# Side chains at a nanobody interface with FliT

Our target was the flagellar protein FliT.

Target sequence: MSVLKQCVDECRQCARLFRLGRDVEAALTMVDVFDEAQRLLSTAPRDIQLKWTQVLTHMLECQERQDWLGLADFMEYESVDLLESVQV

Starting nanobody, numbered sequentially along the chain: EVQLVESGGGVVQPGGSLRLSCAASGFTISDYLMAWYRQAAGIERELIASIYINGFTVYVDSVKGRFTISRDNSENTMYLQMNSLRAEDTGLYYCARLQLSGRPSFYWGQGTLVTVSS

Predicted complex (target, then binder):
Amino acid sequence: MSVLKQCVDECRQCARLFRLGRDVEAALTMVDVFDEAQRLLSTAPRDIQLKWTQVLTHMLECQERQDWLGLADFMEYESVDLLESVQV
Amino acid sequence: EVQLVESGGGVVQPGGSLRLSCAASGFTISDYLMAWYRQAAGIERELIASIYINGFTVYVDSVKGRFTISRDNSENTMYLQMNSLRAEDTGLYYCARLQLSGRPSFYWGQGTLVTVSS
């Protein structure tokens, strides 16, 4: 399984944990997922890197508001879509 | 303790320039994705520019070609050079470290006010 496919799977798992109300477990997983996503996207075209920074901004705003369902939505959909867009 | 302190804001006429500084402490600035945001009255904070660990920079279209983000690792400080300022650039400018975690780990400074008016 490629590193990118692993990251996508982890995004989805993390979103699932948030939707189940397992917030502490989800939040611990999220740190590693986003470190990997940032590494994978760091060599992408500039428009993709800008979009990642915008998605990350929205997720940080969700975290500040404790909007865990909103965070899960950005993680499962926007983050995954972006990661898959750089797949060869 | 992680801290970010913005400075360099002020009042400037349209077409003018300002340089903002973001002094970081408690972490090494070159190890993280860093960004500048701005917030106009009654509006959510918006991303304007970011600098990646590898030095890559990105800008939103409204500031591209006018603003330059940079960092000085020896001073642990990030900068935003703002040229050709417009009235719509008025707002409170924040620097930020962009990382999600299981504990609140992203940090914003208190912001520095930029006012562009004739």

No experiments stood behind these structures and binding outcomes; all were predictions.

## CDR3 and its neighbouring loops

Trial 1 made the replacements T57→E/S105→N/F106→I. Binder T57 had grazed target R46, S105 had no lasting contact, and F106 had rested on target L60 and E64. The mutant was predicted to bind more avidly than the start and became the parent sequence. E57 made a backbone hydrogen bond to target R46, I106 kept target L60, and binder P104 gained packing against target V31. Any of the three replacements could have helped.

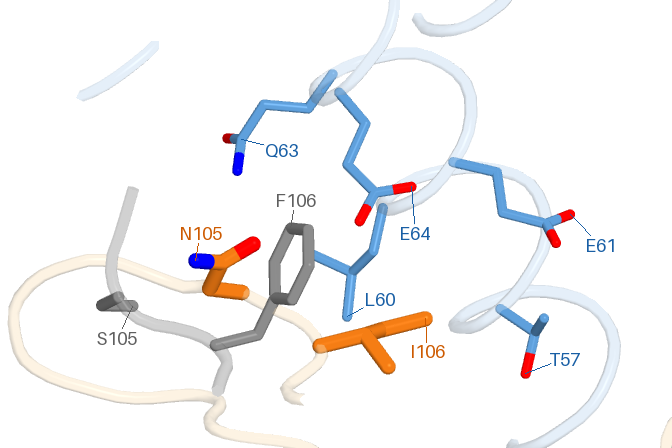
F106→I and S105→N near target L60, Q63 and E64, with old side chains gray, new ones orange and target residues blue. Here and below, any dashes link polar atoms that lie close in one sampled model; a bond that most other predictions lack is treated as absent in the text.

Trial 2 tried Y59→M/Q99→V/P104→F. Y59 had brushed target L50 and Q99 had no steady partner, while P104 had nestled against target M30, V31 and F34, its backbone hydrogen-bonded to target Q63. The combination appeared to impair predicted binding severely. No reliable pose emerged, so contacts could not explain why.

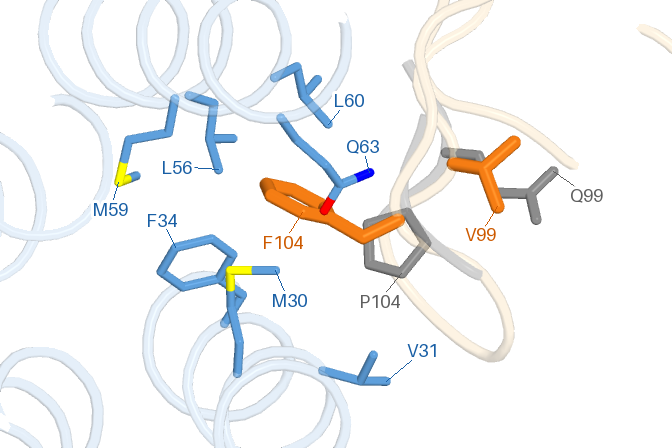
P104→F and Q99→V with target M30, V31, F34 and Q63.

Trial 3 introduced S50→N/N54→T/P104→W. S50 and N54 had lightly touched target T53 and S42, respectively, and P104 had covered its hydrophobic patch. According to the structural model, these replacements greatly decreased binding. W104 lay against target F34, D35, Q38 and L56, and binder Y52 lost its hydrogen bonds to target Q49 and T53. The bulky indole may have shifted the interface, though it was not tested alone.

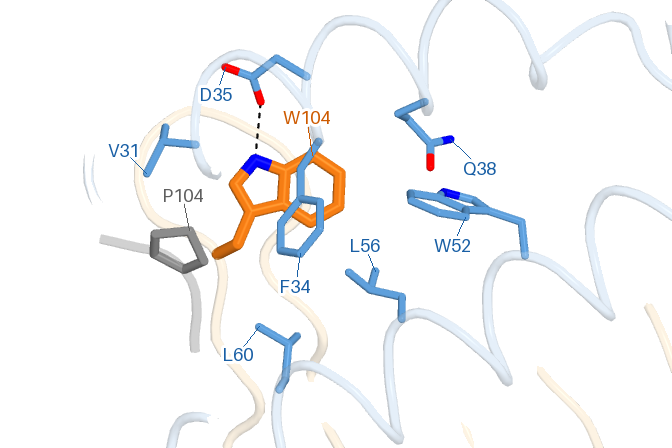
P104→W with target F34, D35, Q38 and L56.

## CDR1 and CDR2 near target T53

Trial 4 made one replacement, L33→P, at a CDR1 residue that had skimmed target T53 and L56. The mutant was expected to bind far less avidly than the parent sequence. It could not be placed with confidence; proline, which lacks a backbone NH, may have disturbed the nanobody's local fold.

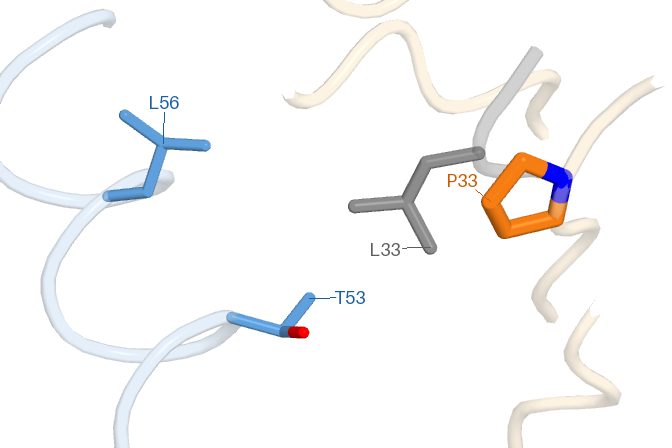
L33→P beside target T53 and L56.

Trial 5 combined Y52→Q/F56→N/V58→F in CDR2. Y52 had hydrogen-bonded to target T53 and the backbone of target Q49, F56 had grazed target R46 and Q49, and V58 had leaned on target R46 and L50. The set appeared to weaken predicted binding sharply. Without a dependable pose, the cause remained open.

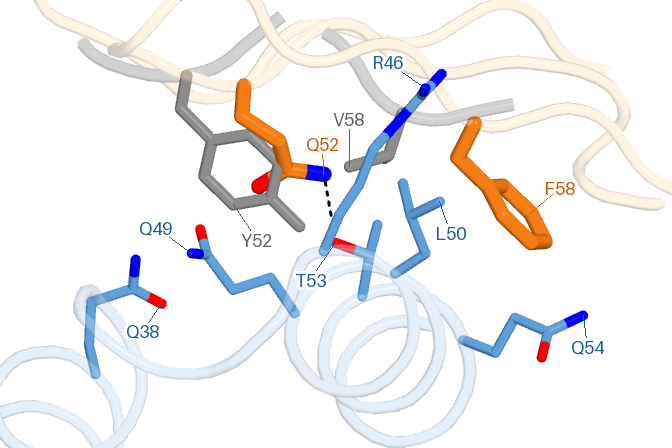
Y52→Q and V58→F with target R46, Q49, L50 and T53.

Trial 6 tested I29→V/Y52→D/P104→L. I29 had no regular contact, Y52 had held target Q49 and T53, and P104 had covered target M30, V31 and F34. In the structural model, binding decreased. L104 retained proline's partners, but D52 lost hold of the target. Aspartate was perhaps too short, although the other replacements could have contributed.

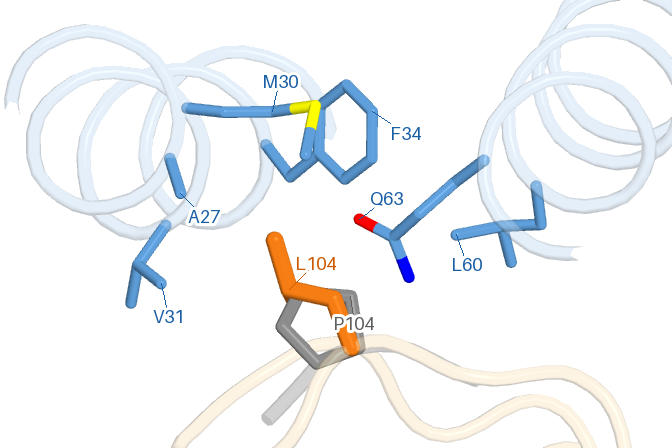
P104→L with target M30, V31, F34 and Q63.

Trial 7 was S50→W, where the serine had only just reached target T53. The mutant was predicted to bind much less avidly than the parent sequence. No convincing complex formed, possibly because tryptophan needed more room than this site offered.

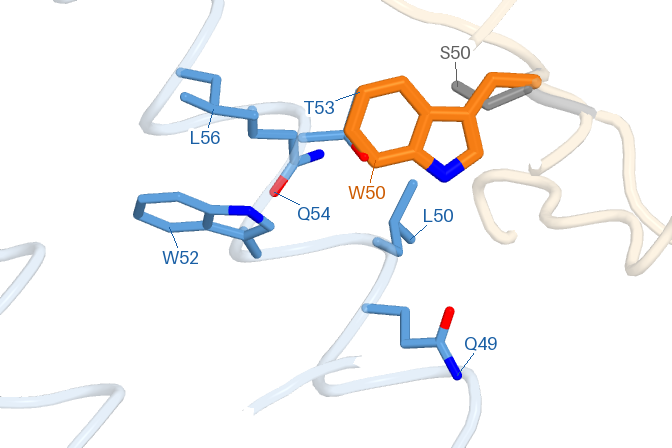
S50→W, overlaid on the parent sequence's pose, near target L50, T53 and Q54.

Trial 8 brought together V58→Y/L98→S/I106→F. V58 had rested on target R46 and L50, L98 had brushed target T53, L56 and T57, and I106 had met target L60. The replacements appeared to impair modelled binding greatly, and the pose was uncertain. As in trial 5, an aromatic ring at binder position 58 was a suspect, but neither trial isolated it.

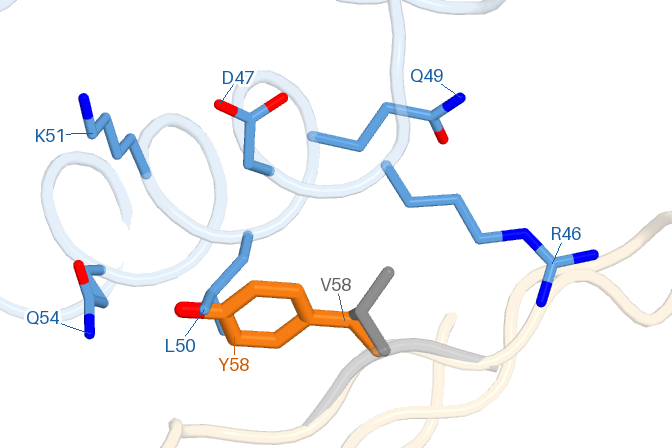
V58→Y, overlaid on the parent sequence's pose, near target R46, Q49 and L50.

## CDR2 along target R46 to T53

Trial 9 took Y52→Q alone. The tyrosine had lain against target Q49, hydrogen-bonding to its backbone and to target T53. According to the structural model, the replacement greatly increased binding, and this variant became the parent sequence. Q52 kept the packing and the bond to target T53 but gave up the backbone bond, while binder F56 settled against target R46. A slimmer, flexible side chain may have let the loop sit more comfortably.

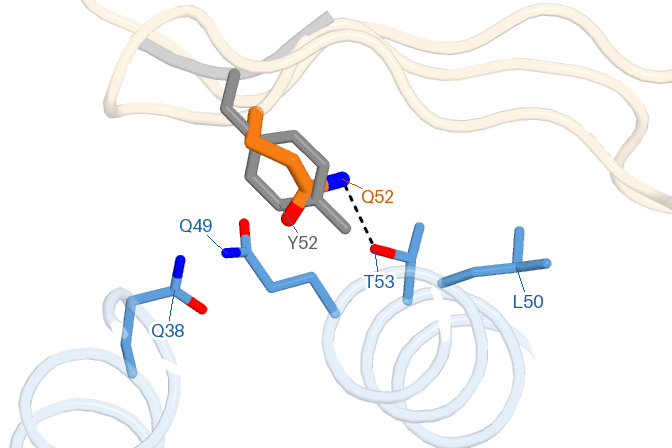
Y52→Q with target Q38, Q49, L50 and T53.

Trial 10 made E57→S, at a residue whose backbone had hydrogen-bonded to target R46. The mutant was expected to bind about as well as the parent sequence, which we kept. S57 made the same bond, suggesting that the side chain mattered little.

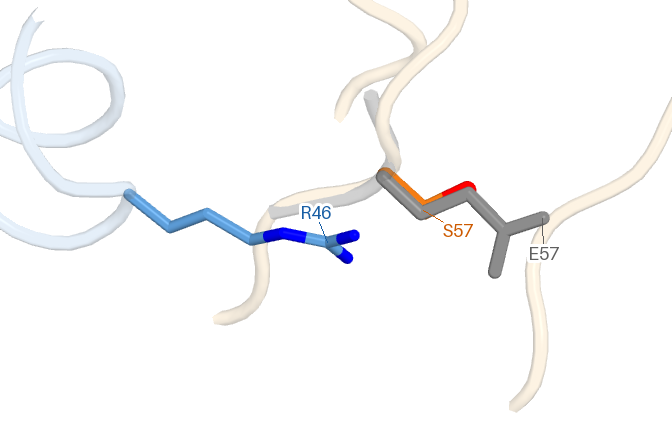
E57→S beside target R46.

Trial 11 tried Q52→S, replacing the glutamine that had engaged target Q49 and T53. This appeared to impair predicted binding severely. S52 made no lasting contact. Like aspartate before it, serine was polar but probably could not span the gap.

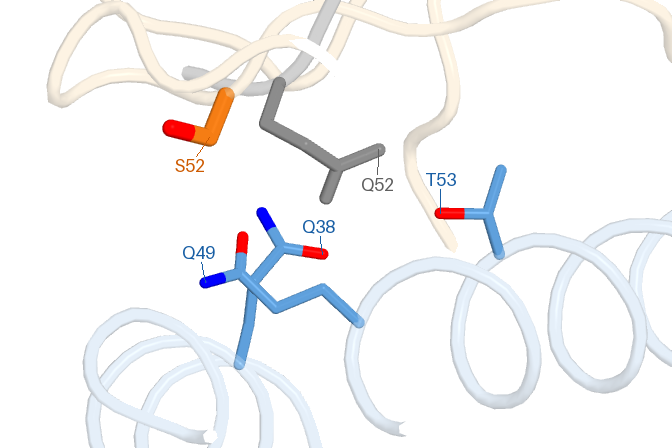
Q52→S with target Q38, Q49 and T53.

Trial 12 introduced L33→I/F56→N/Q99→N. L33 had skimmed target T53 and L56, F56 had leaned on target R46, and Q99 had grazed target L60. In the structural model, binding increased, and all three replacements entered the parent sequence. N56 kept the packing and added hydrogen bonds to target R46 and Q49, while binder V58 also gained target Q49. An amide plausibly suited these polar partners, but I33 and N99, despite their light contacts, could have shared the credit.

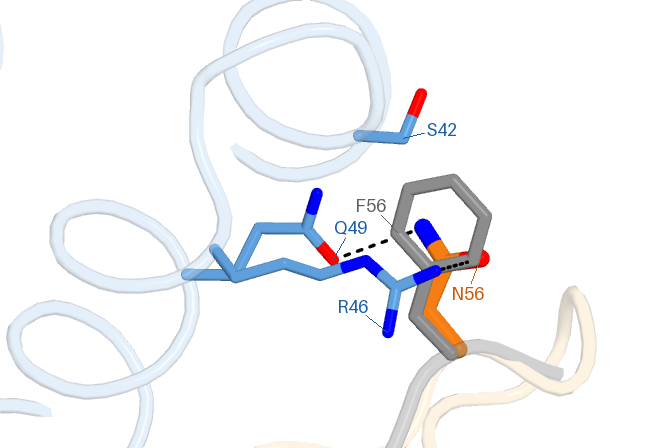
F56→N with target S42, R46 and Q49.

## The CDR3 patch and the CDR2 edge

Trial 13 tested L98→I/P104→L/N105→S. L98 had lightly touched the target helix from T53 to L60, P104 had covered target M30, V31 and F34, and N105 had brushed target L60 and Q63. The mutant was predicted to bind less avidly than the parent sequence. I98 and L104 kept the same partners, but binder V58 and I106 lost their packing against target Q49 and T57, respectively. Losing proline's rigidity was one possible reason.

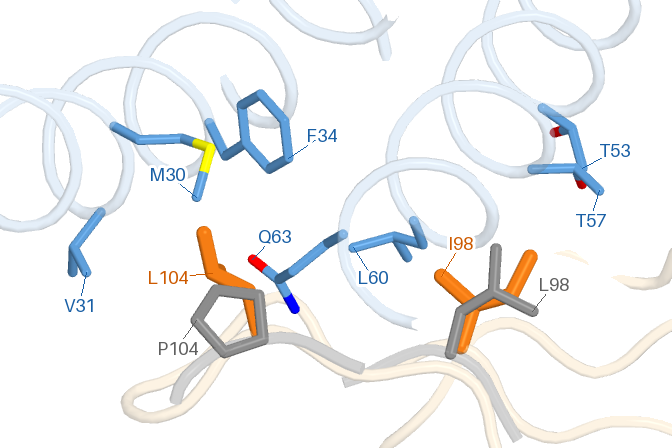
P104→L and L98→I with target M30, V31, F34, T57 and L60.

Trial 14 made E57→P, at the backbone contact with target R46. It appeared to have essentially no effect on predicted binding, and E57 stayed. The backbone bond survived, again suggesting a tolerant position, although binder N56 lost its hydrogen bond to target Q49 and binder V58 its packing there.

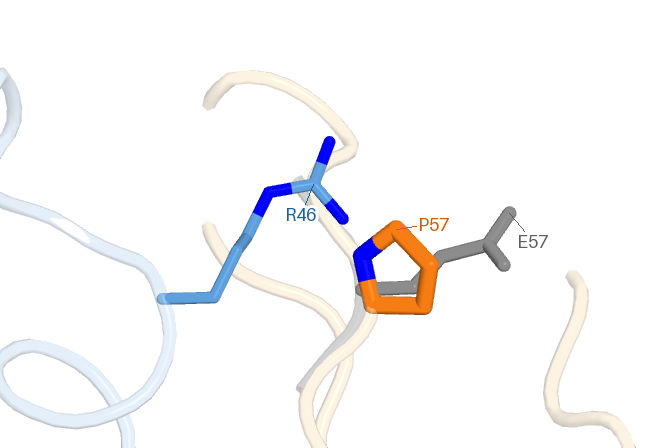
E57→P beside target R46.

Trial 15 tried N56→S, where asparagine had hydrogen-bonded to target R46 and Q49. According to the structural model, binding was about unchanged, and we retained N56. Serine still rested on target R46 but made neither bond, so those bonds probably contributed less than trial 12 had suggested.

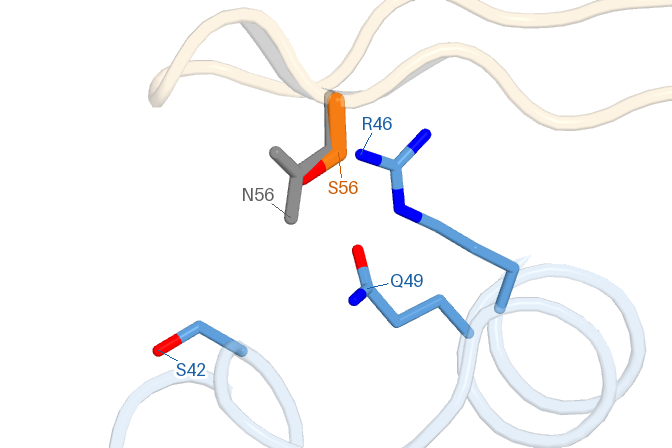
N56→S with target S42, R46 and Q49.

Trial 16 combined L98→I/G102→M/N105→Y. All three had made only glancing contacts: L98 along the target helix, G102 with target V31, and N105 with target L60 and Q63. The mutant was expected to bind less avidly than the parent sequence. Y105 pressed against target V31, L60 and Q63, M102 found no steady partner, and binder L100 traded target Q38 and L56 for D35 and L60. That rearrangement may have cost more than the new packing supplied.

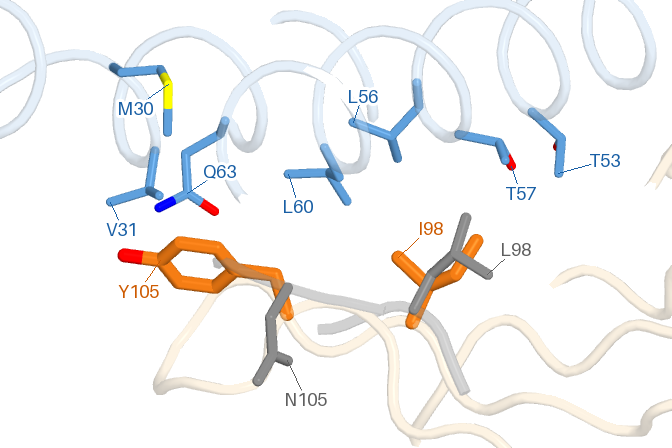
N105→Y and L98→I with target V31, L56, L60 and Q63.

Trial 17 was I106→E, where isoleucine had lain against target T57 and L60. The replacement appeared to impair computed binding greatly. E106 had no stable contact, and packing shifted elsewhere in the interface. A charged carboxylate was probably a poor match for the nonpolar surface of target L60.

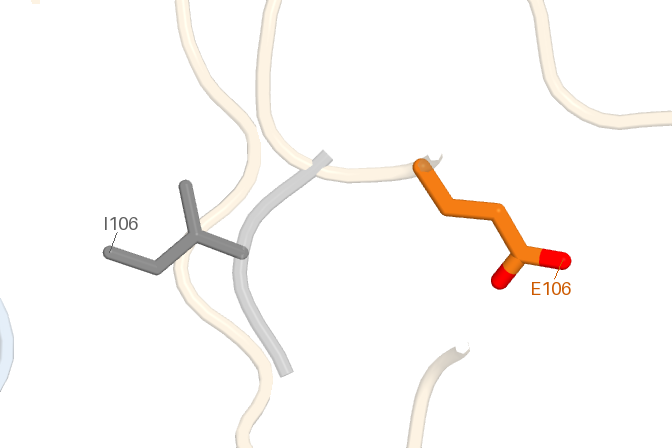
I106→E, with the old binder overlaid on the new pose and no target residue near enough to draw.

Trial 18 made P104→I alone, at the contact with target M30, V31, F34 and Q63. In the structural model, binding decreased. I104 kept all four partners, yet binder L100 lost its packing against target F34, and binder I106 against target T57. Proline therefore seemed to offer more than hydrophobic surface, perhaps by holding CDR3 in shape.

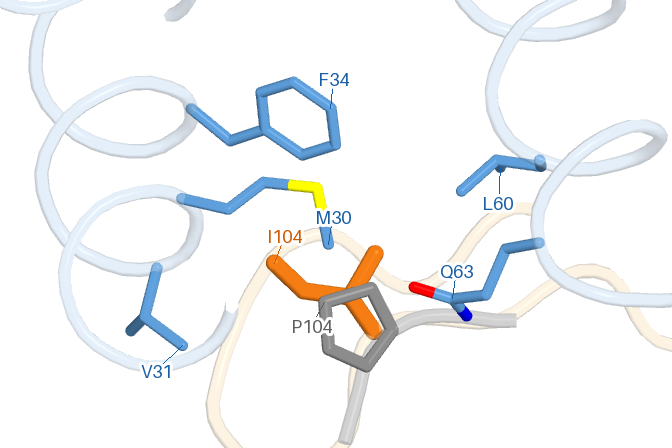
P104→I with target M30, V31, F34 and Q63.

## The whole interface

The best design came from trial 12 and carried L33→I/Y52→Q/F56→N/T57→E/Q99→N/S105→N/F106→I. It was predicted to bind far better than the start, with a confidently modelled interface.

Final sequence: EVQLVESGGGVVQPGGSLRLSCAASGFTISDYIMAWYRQAAGIERELIASIQINGNEVYVDSVKGRFTISRDNSENTMYLQMNSLRAEDTGLYYCARLNLSGRPNIYWGQGTLVTVSS

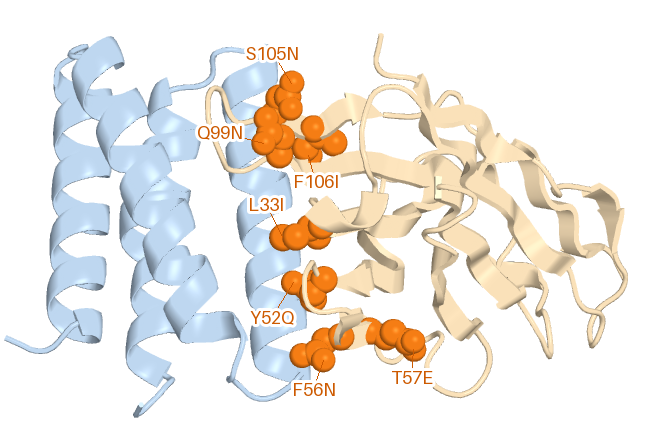
The final complex, with FliT pale blue, the nanobody pale orange and side chains that differ from the start as orange spheres.

So what did FliT want from a binder? In CDR3, the predictions favored nonpolar side chains: proline at 104 against target M30, V31 and F34, and isoleucine at 106 against target T57 and L60. Binder L100 and framework Y37, L47 and V60 added packing, though none was varied.

In CDR2, they favored glutamine at 52, long enough to hydrogen-bond to target T53, and retained a compact valine at 58 against target R46, Q49 and L50. Binder position 56 accepted asparagine or serine, and 57, which bonded through its backbone, tolerated quite different side chains.

The predictions argued against short side chains at binder position 52, tryptophan at 50, proline at 33, glutamate at 106 and giving up the proline at 104. Aromatic rings at 58 also looked risky, although that evidence came only from combined replacements.